Substitutions in an antibody Fv against a TfoX/Sxy family protein

The target was a TfoX/Sxy family protein from Chitinophagaceae.

Target sequence: MAFDEKMADRVRELIAPASANVEEKKIFGGLCFMVDDKMCVGVKADHIMLRIDPALTEGALEEEGCKPMVHGGKTMPGFVFVDNSALRTKKQLEHWVERALAYNKLASPSKKKTAAAPKKKAAAKKK

Starting Fv, with its heavy chain (HC) and light chain (LC) each numbered sequentially: VH: QVQLVQSGAEVKKPGASVKVSCKASGYTSIYALVNWMRQAPGQGLEWMGWIFTSTGKTTYADKFQGRVTFTLDTSISTAYMELSRLRSDDTAVYYCARQDLSPNPNQGPKWGQGTLVTVSS VL: DVVMTQSPLSLPVTLGQPASISCRSSQSLDNGFGVNLLHWYLQKPGQSPQLLIYLASHRAWGVPDRFSGSGSGTDFTLKISRVEAEDVGVYYCMQAFYRPKTFGQGTKLEIK

Nothing was measured experimentally; all structures and binding effects were computational predictions.

1. Against the starting design, the HC W50R variant lost heavily on predicted affinity. HC Trp50, in CDR-H2, had rested against target Glu58, and with arginine the complex could not be modelled reliably. A positive charge might seem a natural partner for glutamate, but a flexible arginine probably could not replace the broad, rigid surface of the indole ring. The starting design remained the current lead.

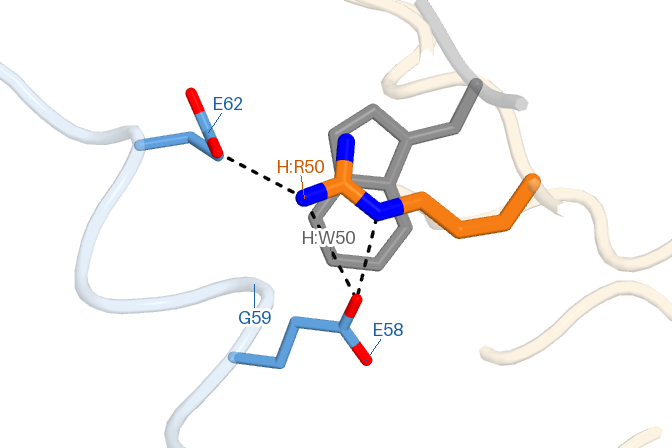
HC W50R is shown with the old side chain in gray, the new one in orange, and target Glu58, Gly59 and Glu62 in blue. In every panel, a dashed line is a polar contact in that particular model; a bond that most other predictions lack is treated as absent in the text.

2. With LC F33E, the predicted affinity of the binder for the target rose. LC Phe33, in CDR-L1, had lain against target Met76 and Phe79, and glutamate kept both neighbours. An aromatic ring was apparently unnecessary here, although these unchanged contacts did not explain the gain. This variant became the current lead.

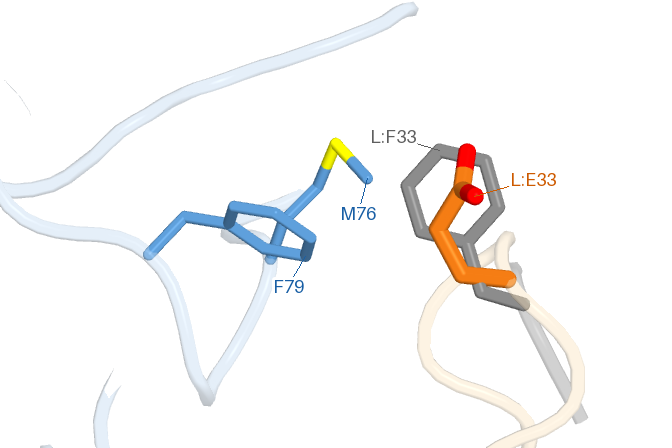
LC F33E is shown beside target Met76 and Phe79.

3. Once LC R99I was made, the binder was expected to grip the target far more loosely than the current lead did. LC Arg99, in CDR-L3, had formed a salt bridge with target Glu58, whereas the variant had no dependable placement on the target. Isoleucine is short and uncharged, so the likely cost was the loss of a partner for that carboxylate. The arginine was kept.

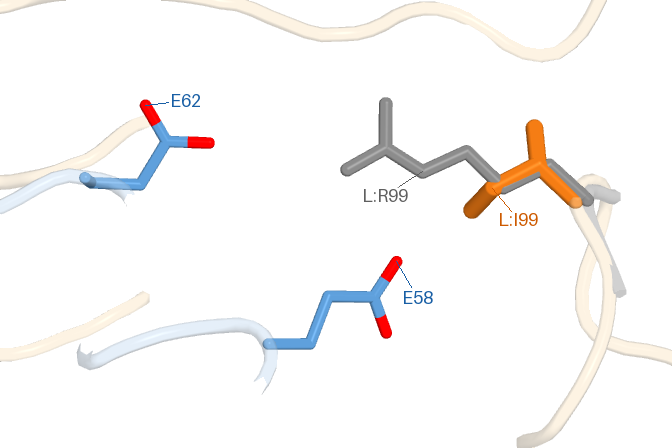
LC R99I is overlaid on the earlier design's pose, near target Glu58 and Glu62.

4. The variant combining LC L55F and LC F97Q lost to the current lead by a wide margin in computed affinity. LC Leu55, in CDR-L2, had contacted target Pro54 and Ala55, while LC Phe97, in CDR-L3, had met target Lys74 and Pro77. The new binding arrangement was too uncertain to interpret. Phenylalanine may have crowded the first site, or glutamine may have removed useful nonpolar surface from the second. The effects could not be separated, and neither substitution was retained.

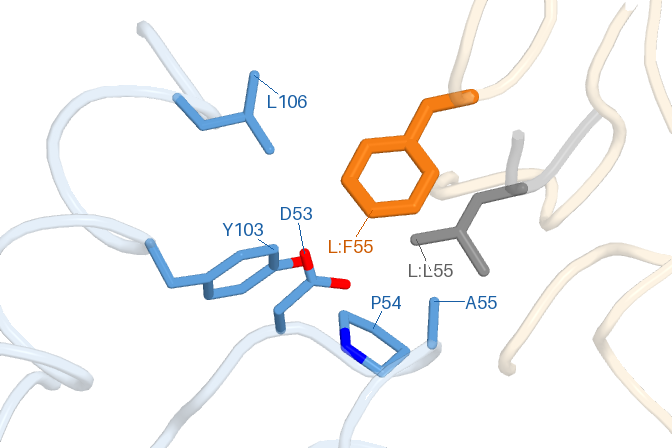
LC L55F is shown with target Asp53, Pro54, Ala55, Tyr103 and Leu106.

5. With LC N31W, predicted affinity fell sharply. LC Asn31, in CDR-L1, had sat against target Pro77 and hydrogen-bonded to its backbone. No trustworthy complex emerged with tryptophan. A side chain this close to the target backbone plausibly had little room to grow into a bulky double ring, and the current lead kept its asparagine.

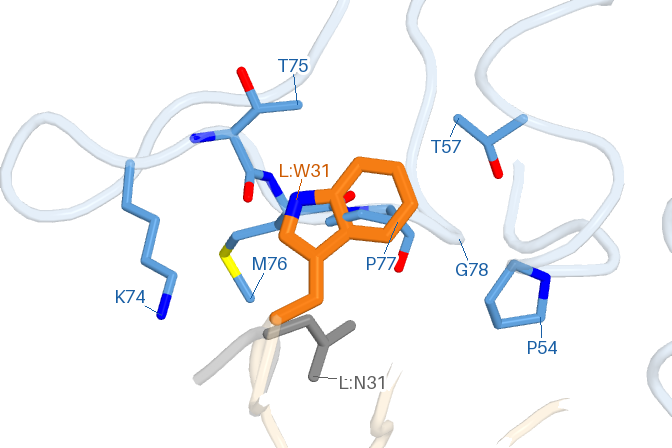
LC N31W is superimposed on the earlier design's pose, near target Pro54 and the stretch from Lys74 to Gly78.

6. Once HC K57G and LC N31D were made, the modelled grip was much looser than that of the current lead. HC Lys57, in CDR-H2, had made a salt bridge with target Glu62, and LC Asn31 had bonded to the backbone of target Pro77. The variant could not be positioned with confidence. Glycine cannot form the ion pair, and aspartate lacks the amide that donates a hydrogen bond to a backbone carbonyl. Either could have mattered, and both substitutions were dropped.

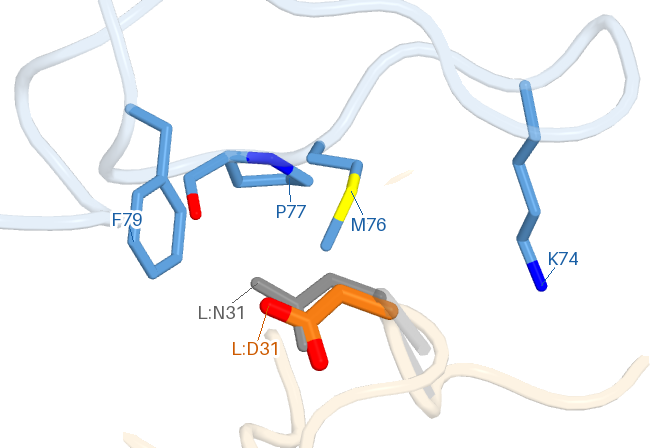
LC N31D is shown with target Lys74, Met76, Pro77 and Phe79.

7. Against the current lead, the LC A96L variant won on predicted affinity. LC Ala96, in CDR-L3, had only grazed target Glu58, whereas leucine reached target Ala55. The framework residue LC Tyr54 also gained contact with target Asp53 and Ala55, including a hydrogen bond to the aspartate. The larger nonpolar side chain probably filled spare space and helped seat the LC against the target helix. The substitution was carried forward alongside LC F33E.

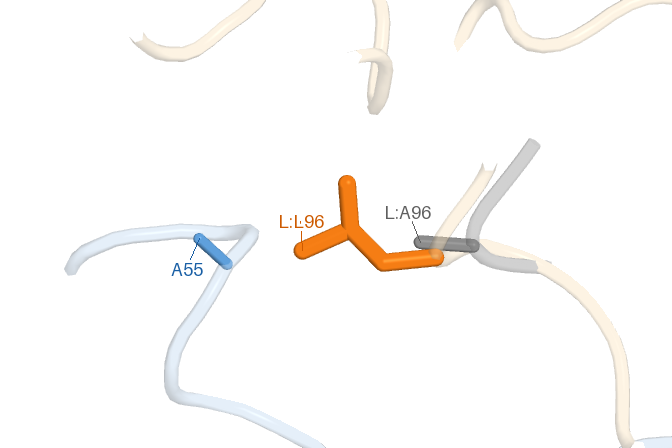
LC A96L is shown next to target Ala55.

8. With LC N31V, computed affinity stayed about where it was. Valine preserved the contact with target Pro77 but gave up the backbone hydrogen bond. Elsewhere, LC Leu37 gained contact with target Ala55, while LC Phe97 and LC Arg99 lost their packing against target Lys74 and Glu58, respectively. Set beside the tryptophan result, this suggested that compact size mattered more than the hydrogen bond. The current lead was unchanged.

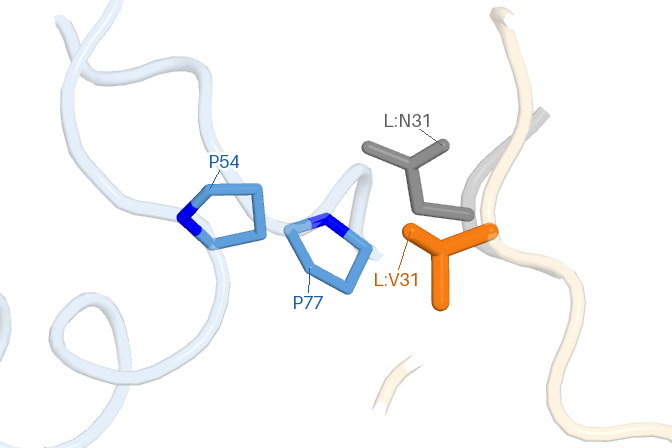
LC N31V is shown with target Pro54 and Pro77.

9. Once LC Y54R was made, the binder was predicted to hold the target about as tightly as the current lead did. The tyrosine's hydrogen bond to target Asp53 and its packing against target Asp53 and Ala55 gave way to a salt bridge with the same aspartate. HC Trp50 also gained contact with target Gly59, and HC Ser102 hydrogen-bonded to target His95. The new interactions seemingly balanced the old, and tyrosine stayed.

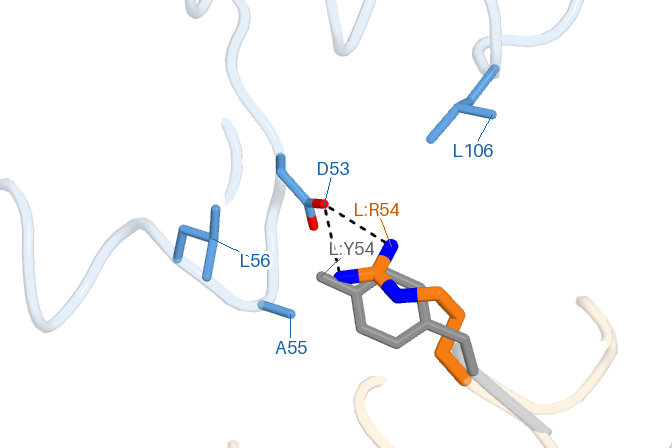
LC Y54R is shown among target Asp53, Ala55, Leu56 and Leu106.

10. Against the current lead, the variant with HC D100L and LC F97E lost badly on modelled affinity. HC position 100, in CDR-H3, only brushed target Leu56 with either side chain. LC Phe97 had covered target Lys74 and Pro77, but glutamate scarcely reached the proline. LC Leu37 also lost target Pro77, and both LC Tyr54 and LC Leu96 lost target Ala55. This pattern pointed to disrupted LC packing, though a cost from the HC substitution could not be excluded. Neither was kept.

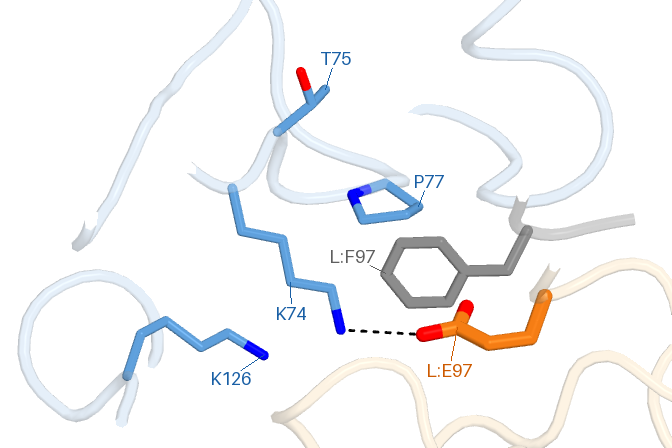
LC F97E is shown near target Lys74, Thr75 and Pro77.

11. With HC L33H and LC F97N, predicted affinity fell. In CDR-H1, histidine contacted target Gly59 as leucine had. LC Asn97, however, made no lasting contact, where phenylalanine had met target Lys74 and Pro77. A small polar side chain was probably a poor match for the proline ring, although the pairing again prevented firm attribution. The current lead stood.

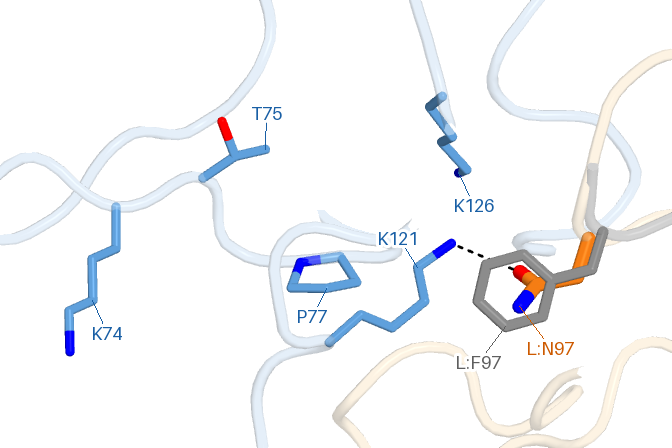
LC F97N is shown with target Lys74, Thr75 and Pro77.

12. Once HC S54G and LC Y98W were made, the binder was expected to grip more tightly than the current lead did. HC position 54, in CDR-H2, had no persistent target contact before or after. In CDR-L3, LC Tyr98 had hydrogen-bonded to target Lys74, and tryptophan lay against that lysine instead. HC Leu33 gained contact with target Glu58, and HC Trp50 gained a hydrogen bond to it and contact with target Glu62. Packing was lost between HC Phe52 and target Glu63, and between LC Arg99 and target Glu58. The indole may have suited the lysine's long hydrocarbon stem, or glycine may have let CDR-H2 settle differently. Neither was tested alone, and both entered the current lead.

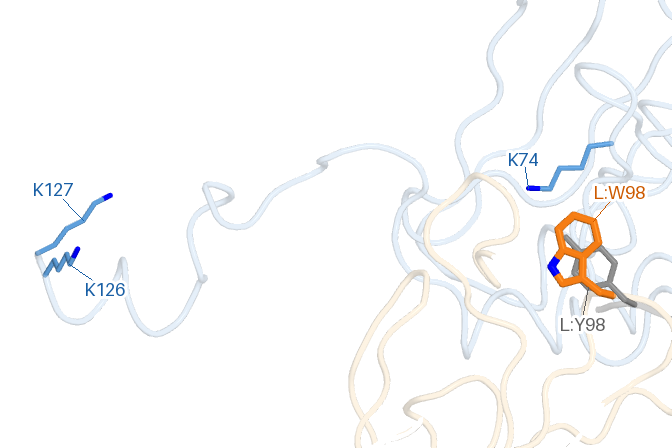
LC Y98W is shown with target Lys74, Lys126 and Lys127.

13. The variant carrying LC H39Y and LC L55Y lost heavily to the current lead on predicted affinity. LC position 39, in CDR-L1, remained in marginal contact with target Ala55. LC Tyr55 exchanged leucine's contact with target Pro54 for a hydrogen bond to target Asp53. LC Val35 also lost target Pro54, while target Glu58 lost its contact with HC Leu33 and its hydrogen bond from HC Trp50. The added bulk may have shifted both chains, at a cost the new bond did not repay. Both substitutions were set aside.

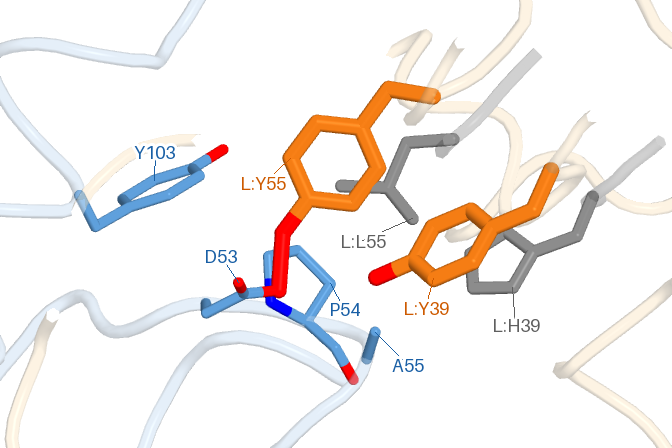
LC L55Y and LC H39Y are shown with target Asp53, Pro54, Ala55 and Tyr103.

14. With LC Y54F and LC F97Y, computed affinity was essentially unchanged. Lacking the hydroxyl, LC Phe54 gave up target Asp53 and Ala55 and met target Leu106, which HC Pro105 no longer contacted. LC Tyr97 kept the ring contacts with target Lys74 and Pro77 and added a hydrogen bond to the backbone of target Thr75. The two effects may have cancelled, or both may have been small. Neither substitution was adopted.

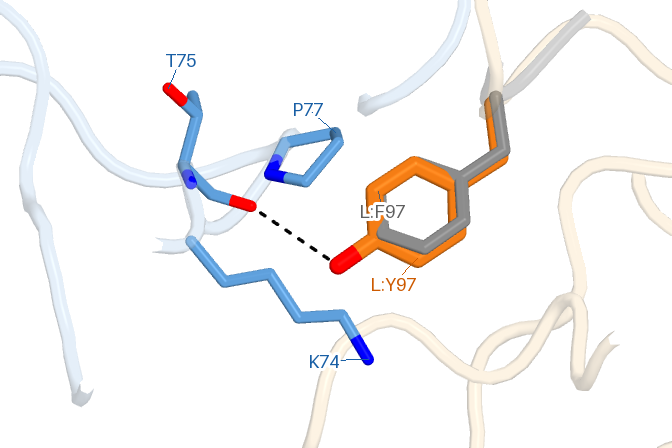
LC F97Y is shown beside target Lys74, Thr75 and Pro77.

15. Once LC F97I was made, the predicted grip was about as tight as that of the current lead. Isoleucine lost the contact with target Lys74 but retained target Pro77. Together with the earlier variants at this position, that suggested nonpolar contact with the proline mattered more than aromaticity. Phenylalanine was retained.

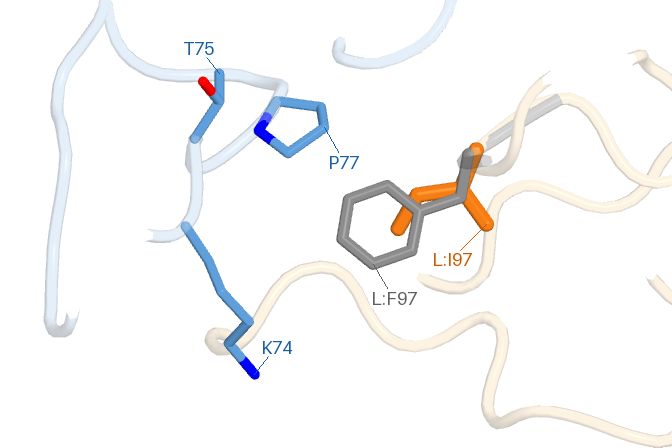
LC F97I is shown alongside target Lys74, Thr75 and Pro77.

The best design overall was variant 12, which carried HC S54G, LC F33E, LC A96L and LC Y98W. Its predicted binding was far better than that of the starting design, and its interface was modelled with confidence.

Final sequence: VH: QVQLVQSGAEVKKPGASVKVSCKASGYTSIYALVNWMRQAPGQGLEWMGWIFTGTGKTTYADKFQGRVTFTLDTSISTAYMELSRLRSDDTAVYYCARQDLSPNPNQGPKWGQGTLVTVSS VL: DVVMTQSPLSLPVTLGQPASISCRSSQSLDNGEGVNLLHWYLQKPGQSPQLLIYLASHRAWGVPDRFSGSGSGTDFTLKISRVEAEDVGVYYCMQLFWRPKTFGQGTKLEIK

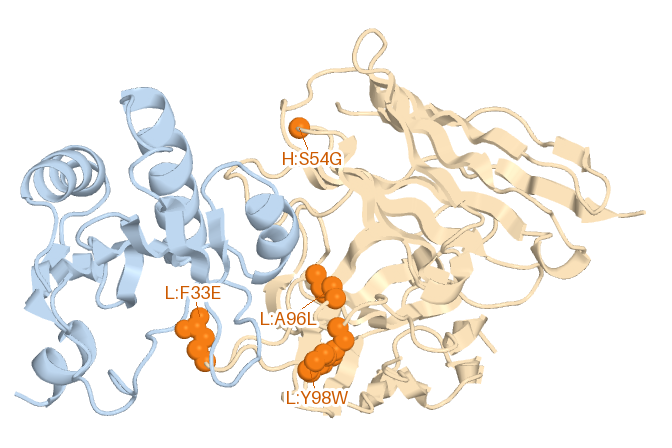
The whole final complex is shown with the target in pale blue, the binder in pale orange, and the side chains that differ from the start as orange spheres.

At the target's acidic helix face, the predictions favored positive charges alongside aromatic rings. In the final model, LC Arg99 and LC Lys101 paired with target Glu58, HC Lys57 paired with target Glu62, and HC Trp50 lay against both glutamates. Single substitutions gave the clearest support for keeping HC Trp50 and LC Arg99.

Around target Pro54, Ala55 and Pro77, the predictions favored fitted nonpolar side chains: leucine at LC 55 and LC 96, and a sizeable hydrophobic residue at LC 97. They also favored a compact neutral residue at LC 31, tyrosine or arginine at LC 54 facing target Asp53, and glutamate at LC 33, which in the final model formed a salt bridge with target Arg51. LC Trp98 and HC Gly54 were supported only as a pair. The predictions argued against great bulk at LC 31 and, on the weaker evidence of double substitutions, against aromatic rings at LC 55 and amide or acidic side chains at LC 97.